Researcher: The target is a DUF4116 domain-containing protein from Vibrio parahaemolyticus, possibly just one domain of it. The site is a largely helical surface, and the binder is an antibody Fv.

Target sequence: MALNNSPAAASCIHEQLKKDISFAKDLISICPSALKYFPDSLIDNDEIVNHAIAQDKQMLQYASERLQKIVQNLI

Starting Fv: VH: QVQLVQSGAEVKKPGSSVKVSCKASGGTFLLAIISWVRQAPGQGLEWMGGIFPLIETANYAQKFQGRVTITADESTSTAYMELSSLRSEDTAVYYCARQNIGGSPKSNKPPSGLQIWGQGTTVTVSS VL: QSALTQPASVSASPGQSITISCTGTSSDVGRLNGVSWYQQHPGKAPKLLIFDVSIRPSGVSHRFSGSKSGNTASLTISGLQAEDEADYYCSSTLDNKRYVFGTGTKVTVL

Computed backbone of the complex, before any changes:
């Protein structure tokens, strides 16, 4: 992951993720486990989480606690 | 944004079965509930059943229990509804519709309501 | 049995307000859990107007509002316009996982 070389670069990528759902989906397409490092707003986002679990259902564990509970209640 | 595209119109004889497909585009299939709703000519909406594709759990209206089977294929993001032992009164437009499971941040329940609808599939049952 | 009753038709002149009732007739339907409302123009798929009793989805006019009291949910259309002429359906959840639709109401703009 290219984020470890600069705190300012990491902050900038988080801001880009908040602005652009398409960019976030592109990162998930390359690496579904990137969801683990996404901002809280995106791990609660239905579209982003759906995209991640479509590639690897284990990524549900990195979704927000709220989304995980909703899934549990539908079982 | 998610779109639901259904298979084309069908003409069937009494006693046969029909299987209608509903393909979801936009990459949001597993964390959703896909319902099937029909509408006979000049009549109201009738909920038939629904499926949660992530765990493939289906629920059916009592009226259709035993005649309807709802399934999902994750690899194609497609839900299916199969209605068996067709009768003339099964002539209707069949819709698939999607319920989001994500909603208000302060709620542990899915939002009510069917947010996105397919275009409908006309099934005609005649001799 | 599990039915939501609506008036068959409602009419009013442009600019007026109308209210469509949706009444549960059994104990489980009468609880009106998760009420939603749909608009359907001829030959078109239904469109969601209201969910969770009173919440408008993005893009739905503020002229549509929903409420409930007792075993009756209501859809109010204020400032009635010609394009509001359509069929309207309520829906409620049954036992947390199943739905039931109301009988439908035809709205006519005079």

Modeller: All structures and binding effects here are predicted rather than measured. Numbering runs sequentially along each chain. H: and L: mark the antibody's heavy and light chains, and unprefixed residues are the target's. Each trial is compared with the parent, the best design so far.

Researcher: Do H:Gly27Glu, H:Leu31Ile and H:Phe52Met together leave binding intact?

Modeller: No, they impair predicted binding. In CDR-H1, H:Glu27 gains a salt bridge to Lys25 and a hydrogen bond to His51, but sits near the like-charged Glu47. H:Ile31 trades contact with Ile53 for Val71. In CDR-H2, H:Met52 still meets Val71 and Leu74, though without an aromatic ring. Any of the three could be responsible.

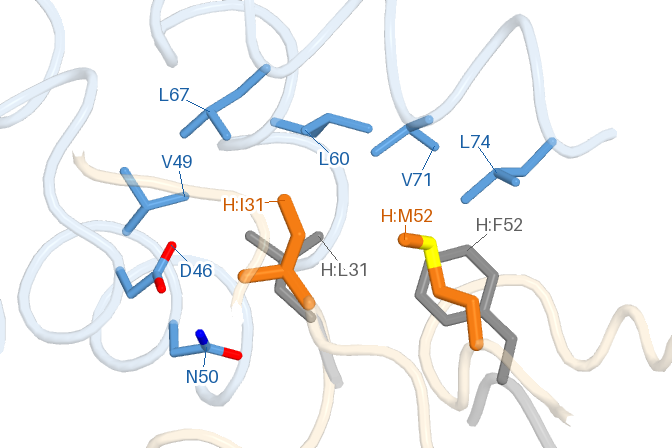
H:Leu31Ile and H:Phe52Met near Val49, Asn50, Val71 and Leu74, with old side chains gray, new ones orange and target residues blue. Only one of the repeated predictions is pictured each time, with dashes for its possible hydrogen bonds; the description keeps to bonds found in a majority of the models.

Researcher: Do H:Leu31Ala, H:Gly102Ser and H:Pro110Ser give better affinity than the parent has?

Modeller: No, far poorer predicted affinity, with no reliable pose to inspect. In the parent, H:Leu31 lies against Val49, Asn50 and Ile53, while CDR-H3's H:Pro110 covers Ile70 and Leu74. H:Gly102 only grazes the target. Removing nonpolar bulk from two patches at once is a plausible cause.

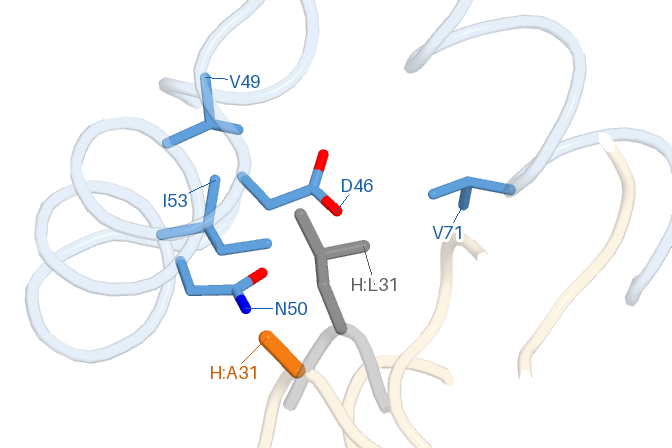
H:Leu31Ala with Asp46, Val49, Asn50, Ile53 and Val71.

Researcher: True or false: H:Leu31Val with H:Phe52Val would boost affinity.

Modeller: False; predicted affinity goes down, and the pose is again uncertain. Valine is hydrophobic but short, so it may not span the gaps that H:Leu31 fills at Val49 and Ile53, or H:Phe52 at Val71 and Leu74.

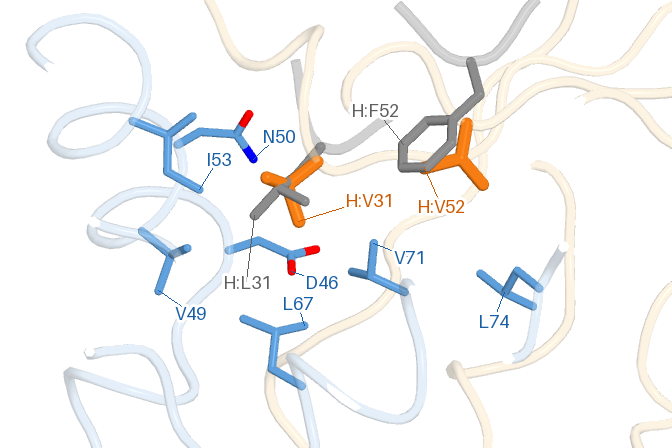
H:Leu31Val and H:Phe52Val near Val49, Ile53, Val71 and Leu74.

Researcher: Does H:Ile55Tyr leave binding intact?

Modeller: Yes, and it improves predicted binding, so it enters the parent. At this CDR-H2 position, isoleucine rests on Ile75, while tyrosine reaches Val71 as well. Wider coverage of that hydrophobic patch may help, although H:Leu54 loses its own Val71 contact. Elsewhere, H:Ser107 gains a backbone hydrogen bond to Arg66.

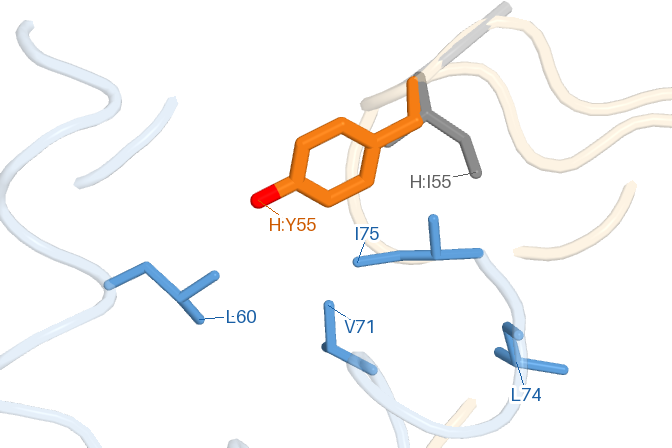
H:Ile55Tyr with Leu60, Val71, Leu74 and Ile75.

Researcher: Do H:Thr57Val and H:Gly102Trp give better affinity than the parent?

Modeller: No, about equal in the model, so neither is kept. H:Val57 settles on Ile75, which threonine only skims. H:Trp102 replaces glycine's backbone hydrogen bond to Asp46 with a bond to the Asp44 backbone, and lies against Asp46, Val49 and Leu67. The added contacts bring no net benefit.

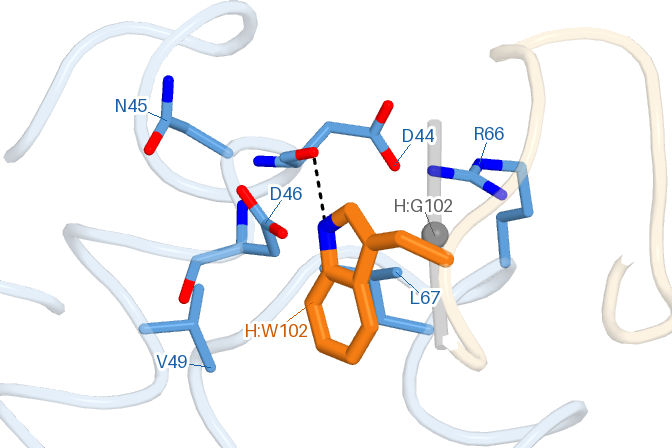
H:Gly102Trp near Asp44, Asp46, Val49 and Leu67.

Researcher: True or false: L:Lys97Thr would boost affinity.

Modeller: False; predicted affinity stays level, and lysine remains. This CDR-L3 lysine leans on Leu74, which the shorter threonine scarcely reaches, suggesting that the contact contributes little.

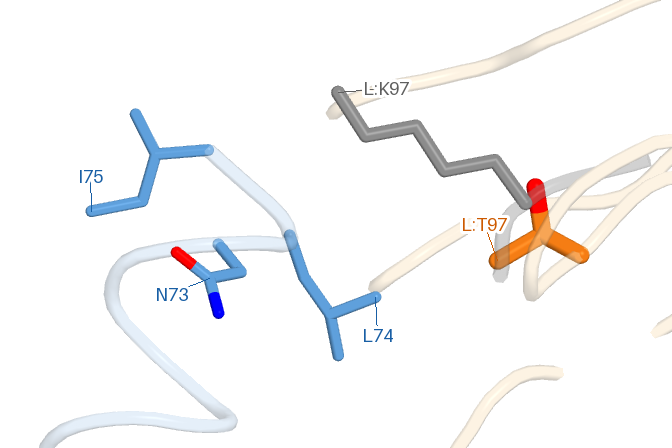
L:Lys97Thr with Asn73, Leu74 and Ile75.

Researcher: Do H:Leu31Tyr and H:Phe52Val leave binding intact?

Modeller: Yes, predicted binding is essentially untouched, and the parent stands. H:Tyr31 keeps leucine's packing on Val49, Asn50 and Ile53, and hydrogen-bonds to Asp46 in place of the backbone bond to Asn50. H:Val52 retains Leu74 but loses Val71. So valine can be tolerated here, perhaps because H:Tyr31 or the inherited H:Tyr55 compensates.

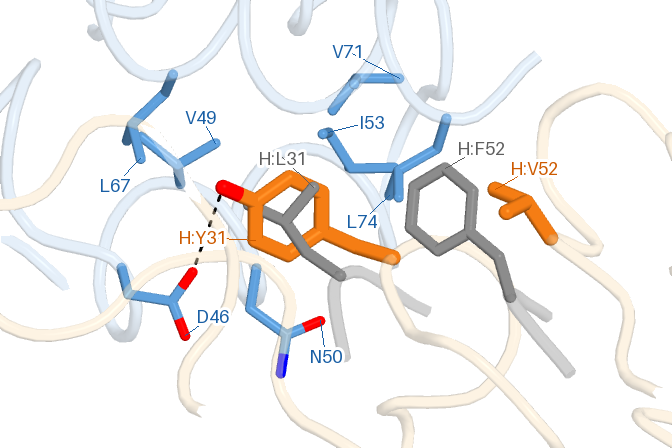
H:Leu31Tyr and H:Phe52Val near Asp46, Ile53, Val71 and Leu74.

Researcher: Does H:Lys109Tyr give better affinity than the parent?

Modeller: No, about equal predicted affinity, so it is not adopted. Both side chains merely brush Ile70 from CDR-H3, apparently leaving the ring little surface to bury.

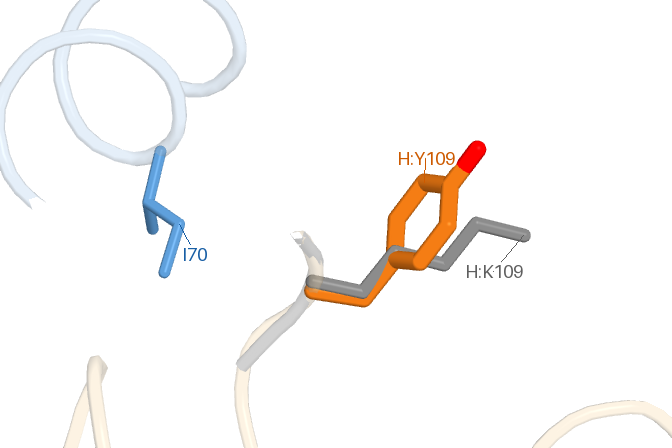
H:Lys109Tyr beside Ile70.

Researcher: True or false: H:Asn108His with H:Lys109Glu would boost affinity.

Modeller: True, predicted affinity goes up, and both join the parent. H:His108 rests against Arg66 and Lys69, where asparagine makes only glancing contact with the target. H:Glu109 stays marginal, but reversing its charge may suit a loop facing those basic residues. H:Leu30 also picks up Ala54. Neither substitution can be credited alone.

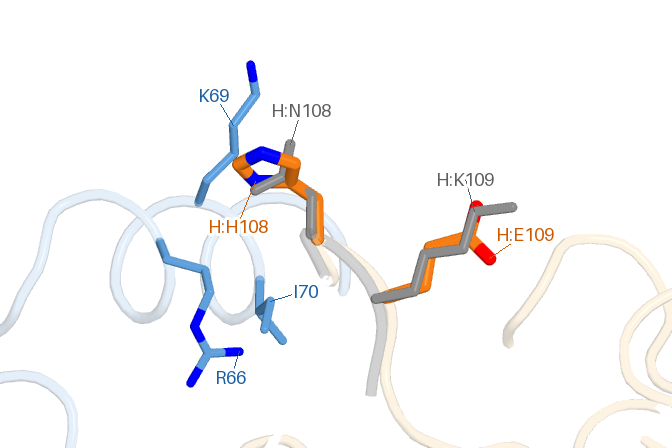
H:Asn108His and H:Lys109Glu with Arg66, Lys69 and Ile70.

Researcher: Do H:Phe29Asn, H:Ser104Glu and H:Pro110Gln leave binding intact?

Modeller: No, they severely impair predicted binding. H:Glu104 loses serine's backbone hydrogen bond to Arg66 and forms no salt bridge, while H:Gln110 gives up proline's packing on Ile70. H:Phe29 hardly meets the target, but replacing it might unsettle CDR-H1, where H:Leu31 loses packing on Asn50.

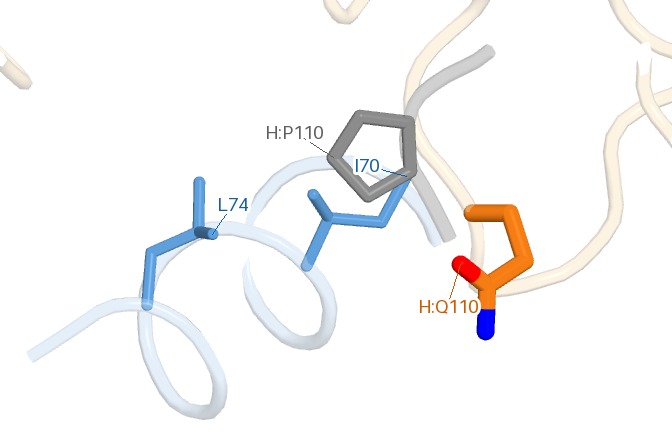
H:Pro110Gln with Ile70 and Leu74.

Researcher: Does H:Leu30Ser give better affinity than the parent?

Modeller: No, far poorer predicted affinity. In CDR-H1, leucine covers Ile53 and Ala54 and makes a backbone hydrogen bond to Asn50. Serine loses all three interactions. As this is a lone substitution, it points to leucine as an anchor, its nonpolar bulk probably holding the backbone in position too.

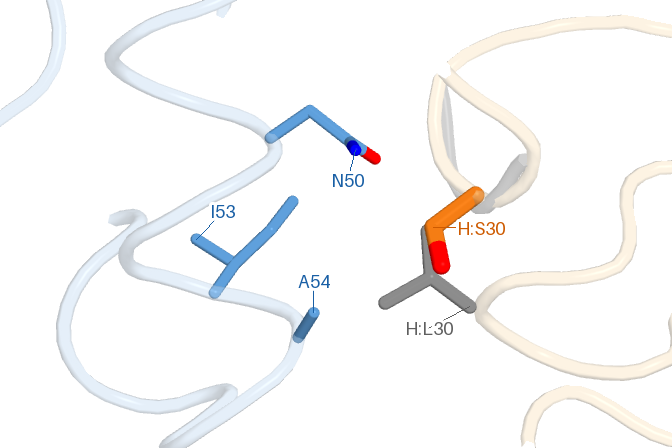
H:Leu30Ser with Asn50, Ile53 and Ala54.

Researcher: True or false: H:Gly103Ser with H:Ser104Tyr would boost affinity.

Modeller: False; predicted affinity stays level, and the parent is unchanged. H:Ser103, like glycine, only skirts Asp46, and H:Tyr104 loses the backbone hydrogen bond to Arg66. H:Gly102 switches its own bond from Asp46 to Arg66, so the loop seems to rearrange without profit.

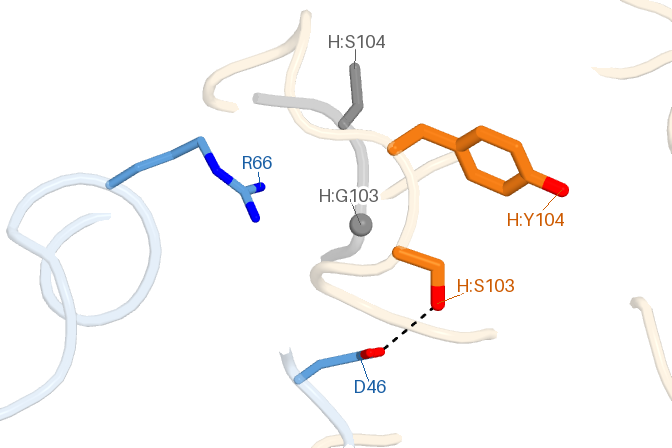
H:Gly103Ser and H:Ser104Tyr with Asp46 and Arg66.

Researcher: Do H:Phe52Tyr and H:Ser107Gly leave binding intact?

Modeller: No, they impair predicted binding. H:Tyr52 still meets Val71 and Leu74, but its hydroxyl may be unwelcome on that nonpolar patch. H:Ser107 has little direct contact, yet glycine could loosen CDR-H3, where H:Gly102 loses its bond to Asp46. Either explanation could hold.

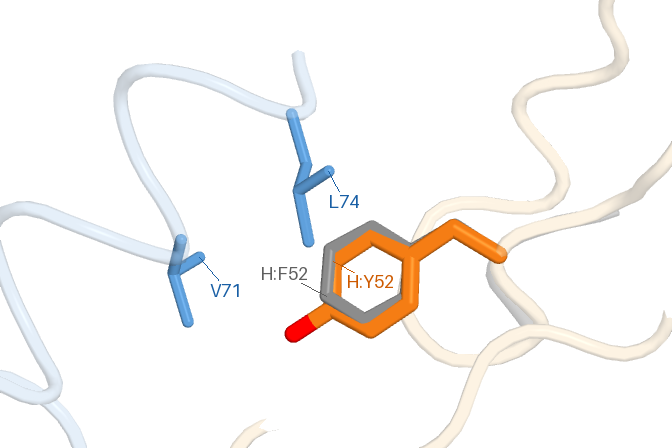
H:Phe52Tyr with Val71 and Leu74.

Researcher: Do H:Thr28Ser, H:Ser107Asp and H:His108Glu give better affinity than the parent?

Modeller: No, poorer predicted affinity. H:Ser28 loses threonine's packing on Asn50. H:Glu108 exchanges histidine's contacts with Arg66 and Lys69 for a backbone hydrogen bond to Asn73, and H:Asp107 stays peripheral. Neither acid forms a salt bridge, so the lost packing may go unrepaid.

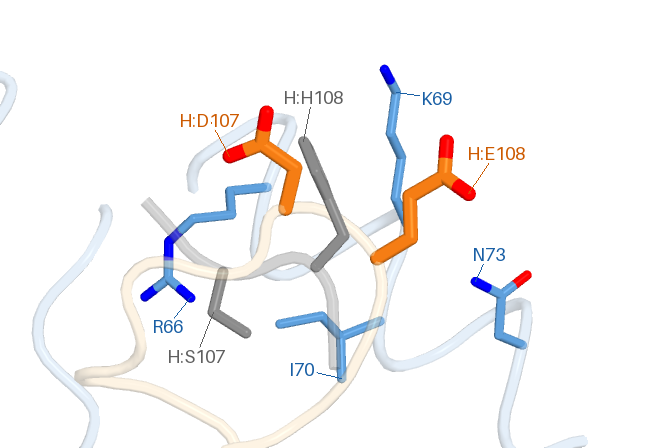
H:His108Glu and H:Ser107Asp with Arg66, Lys69, Ile70 and Asn73.

Researcher: True or false: H:Ile34Asp, H:Gly103Ser and H:Ser104Tyr would boost affinity.

Modeller: True, predicted affinity goes up, and all three are carried forward. H:Ser103 gains a backbone hydrogen bond to Asp46, H:Tyr104 preserves the one to Arg66, and H:Gly102 switches to Arg66. The same pair is neutral on this parent without H:Ile34Asp, so that CDR-H1 substitution makes the difference in this combination. Neither residue at H:34 steadily contacts the target, so the effect is presumably indirect, perhaps through loop positioning.

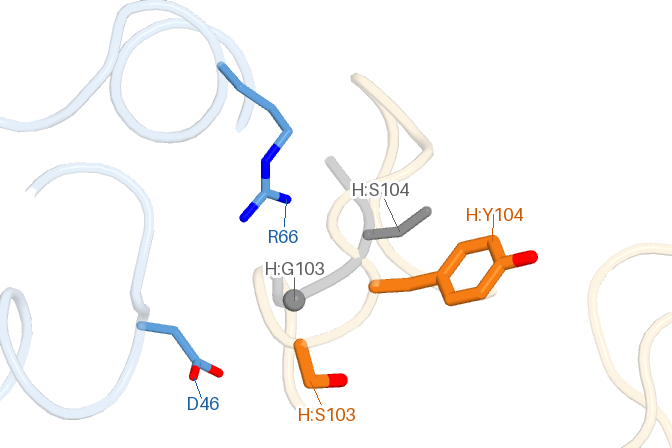
H:Gly103Ser and H:Ser104Tyr with Asp46 and Arg66.

Researcher: Do H:Pro53Leu and H:Tyr55Val leave binding intact?

Modeller: Yes, and they improve predicted binding, making a new parent. H:Val55 keeps Ile75 but gives up Val71, so tyrosine's extra reach is not essential. Position H:53 has no lasting target contact either way. CDR-H1 shifts, with H:Thr28 gaining a backbone hydrogen bond to Asn50 and packing on Ala54 instead of Asp46, Glu47 and Asn50. Removing proline may let the loops reseat, but the local contacts do not explain the gain.

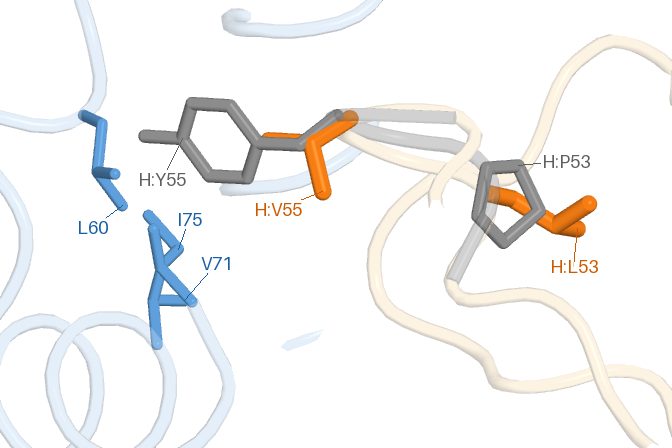
H:Tyr55Val and H:Pro53Leu with Leu60, Val71 and Ile75.

Researcher: Do H:Thr28Gly and H:Ile101Val give better affinity than the parent?

Modeller: No, about equal predicted affinity, and neither is retained. H:Gly28 loses Ala54 but keeps the backbone bond to Asn50, which needs no side chain. In CDR-H3, H:Val101 still reaches Ile70 and Leu74 despite being one carbon smaller.

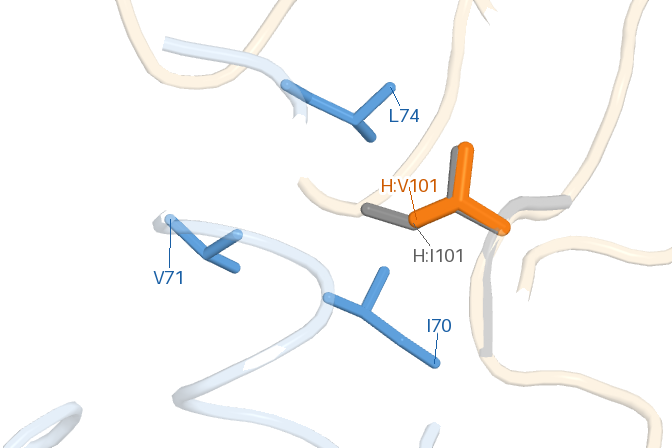
H:Ile101Val with Ile70, Val71 and Leu74.

Researcher: True or false: H:Leu30Ile with H:Pro110Lys would boost affinity.

Modeller: False; predicted affinity goes down, and the parent stays. H:Ile30 preserves leucine's contacts with Asn50, Ile53 and Lys57. H:Lys110 loses proline's packing on Ile70 and Leu74, and the backbone bonds from H:Tyr104 and H:Ser107 to Arg66 disappear, despite new bonds elsewhere. That makes losing proline the likelier cause, though it is not isolated.

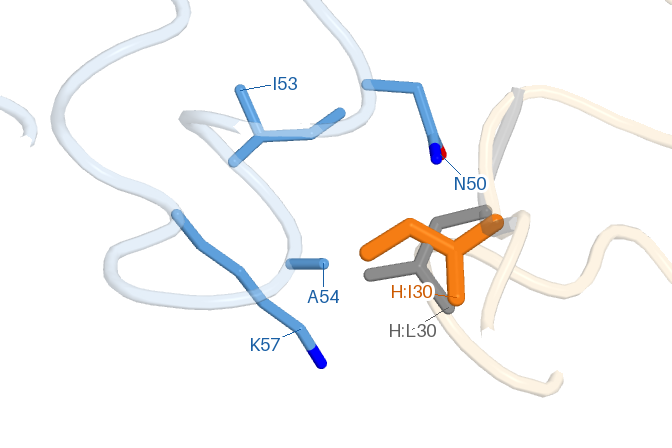
H:Leu30Ile with Asn50, Ile53, Ala54 and Lys57.

Researcher: Which design comes out best overall?

Modeller: The one combining H:Ile34Asp, H:Pro53Leu, H:Ile55Val, H:Gly103Ser, H:Ser104Tyr, H:Asn108His and H:Lys109Glu. It is predicted to bind far better than the start, with a confidently modelled interface.

Final Fv: VH: QVQLVQSGAEVKKPGSSVKVSCKASGGTFLLAIDSWVRQAPGQGLEWMGGIFLLVETANYAQKFQGRVTITADESTSTAYMELSSLRSEDTAVYYCARQNIGSYPKSHEPPSGLQIWGQGTTVTVSS VL: QSALTQPASVSASPGQSITISCTGTSSDVGRLNGVSWYQQHPGKAPKLLIFDVSIRPSGVSHRFSGSKSGNTASLTISGLQAEDEADYYCSSTLDNKRYVFGTGTKVTVL

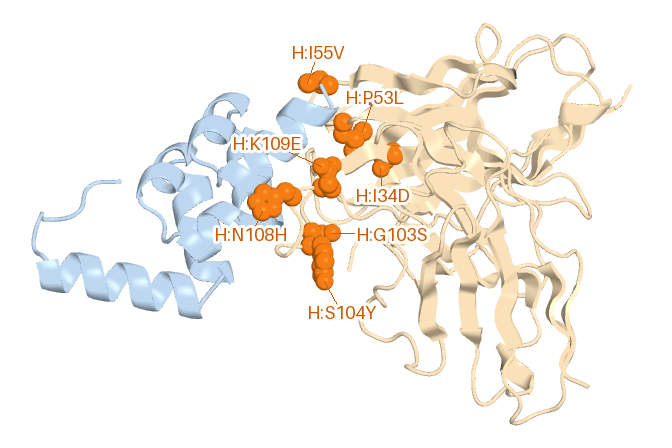
The final complex, with the target pale blue, the binder pale orange and side chains that differ from the start as orange spheres.

Researcher: What does this target want from a binder?

Modeller: The predictions favor hydrophobic coverage of two patches, mostly by the heavy chain. Around Val49 and Ile53, they favor leucine at H:30, the clearest anchor, and a sizeable side chain such as leucine or tyrosine at H:31. Across Ile70, Val71, Leu74 and Ile75, they favor phenylalanine at H:52, valine or tyrosine at H:55, isoleucine or valine at H:101, and proline at H:110.

Around those patches, the preferred design makes backbone hydrogen bonds from CDR-H1 to Asn50 and from CDR-H3 to Asp46 and Arg66. H:His108 rests on Arg66, and framework H:Glu74 keeps its salt bridge to Lys57. Positions without direct contact, such as H:34, can matter too.

The predictions argue against a small polar residue at H:30. They also discourage shrinking H:31, replacing H:Pro110 with polar residues, and adding acids at H:104, H:107 or H:108 simply because Arg66 is near, although those warnings all rest on combined substitutions.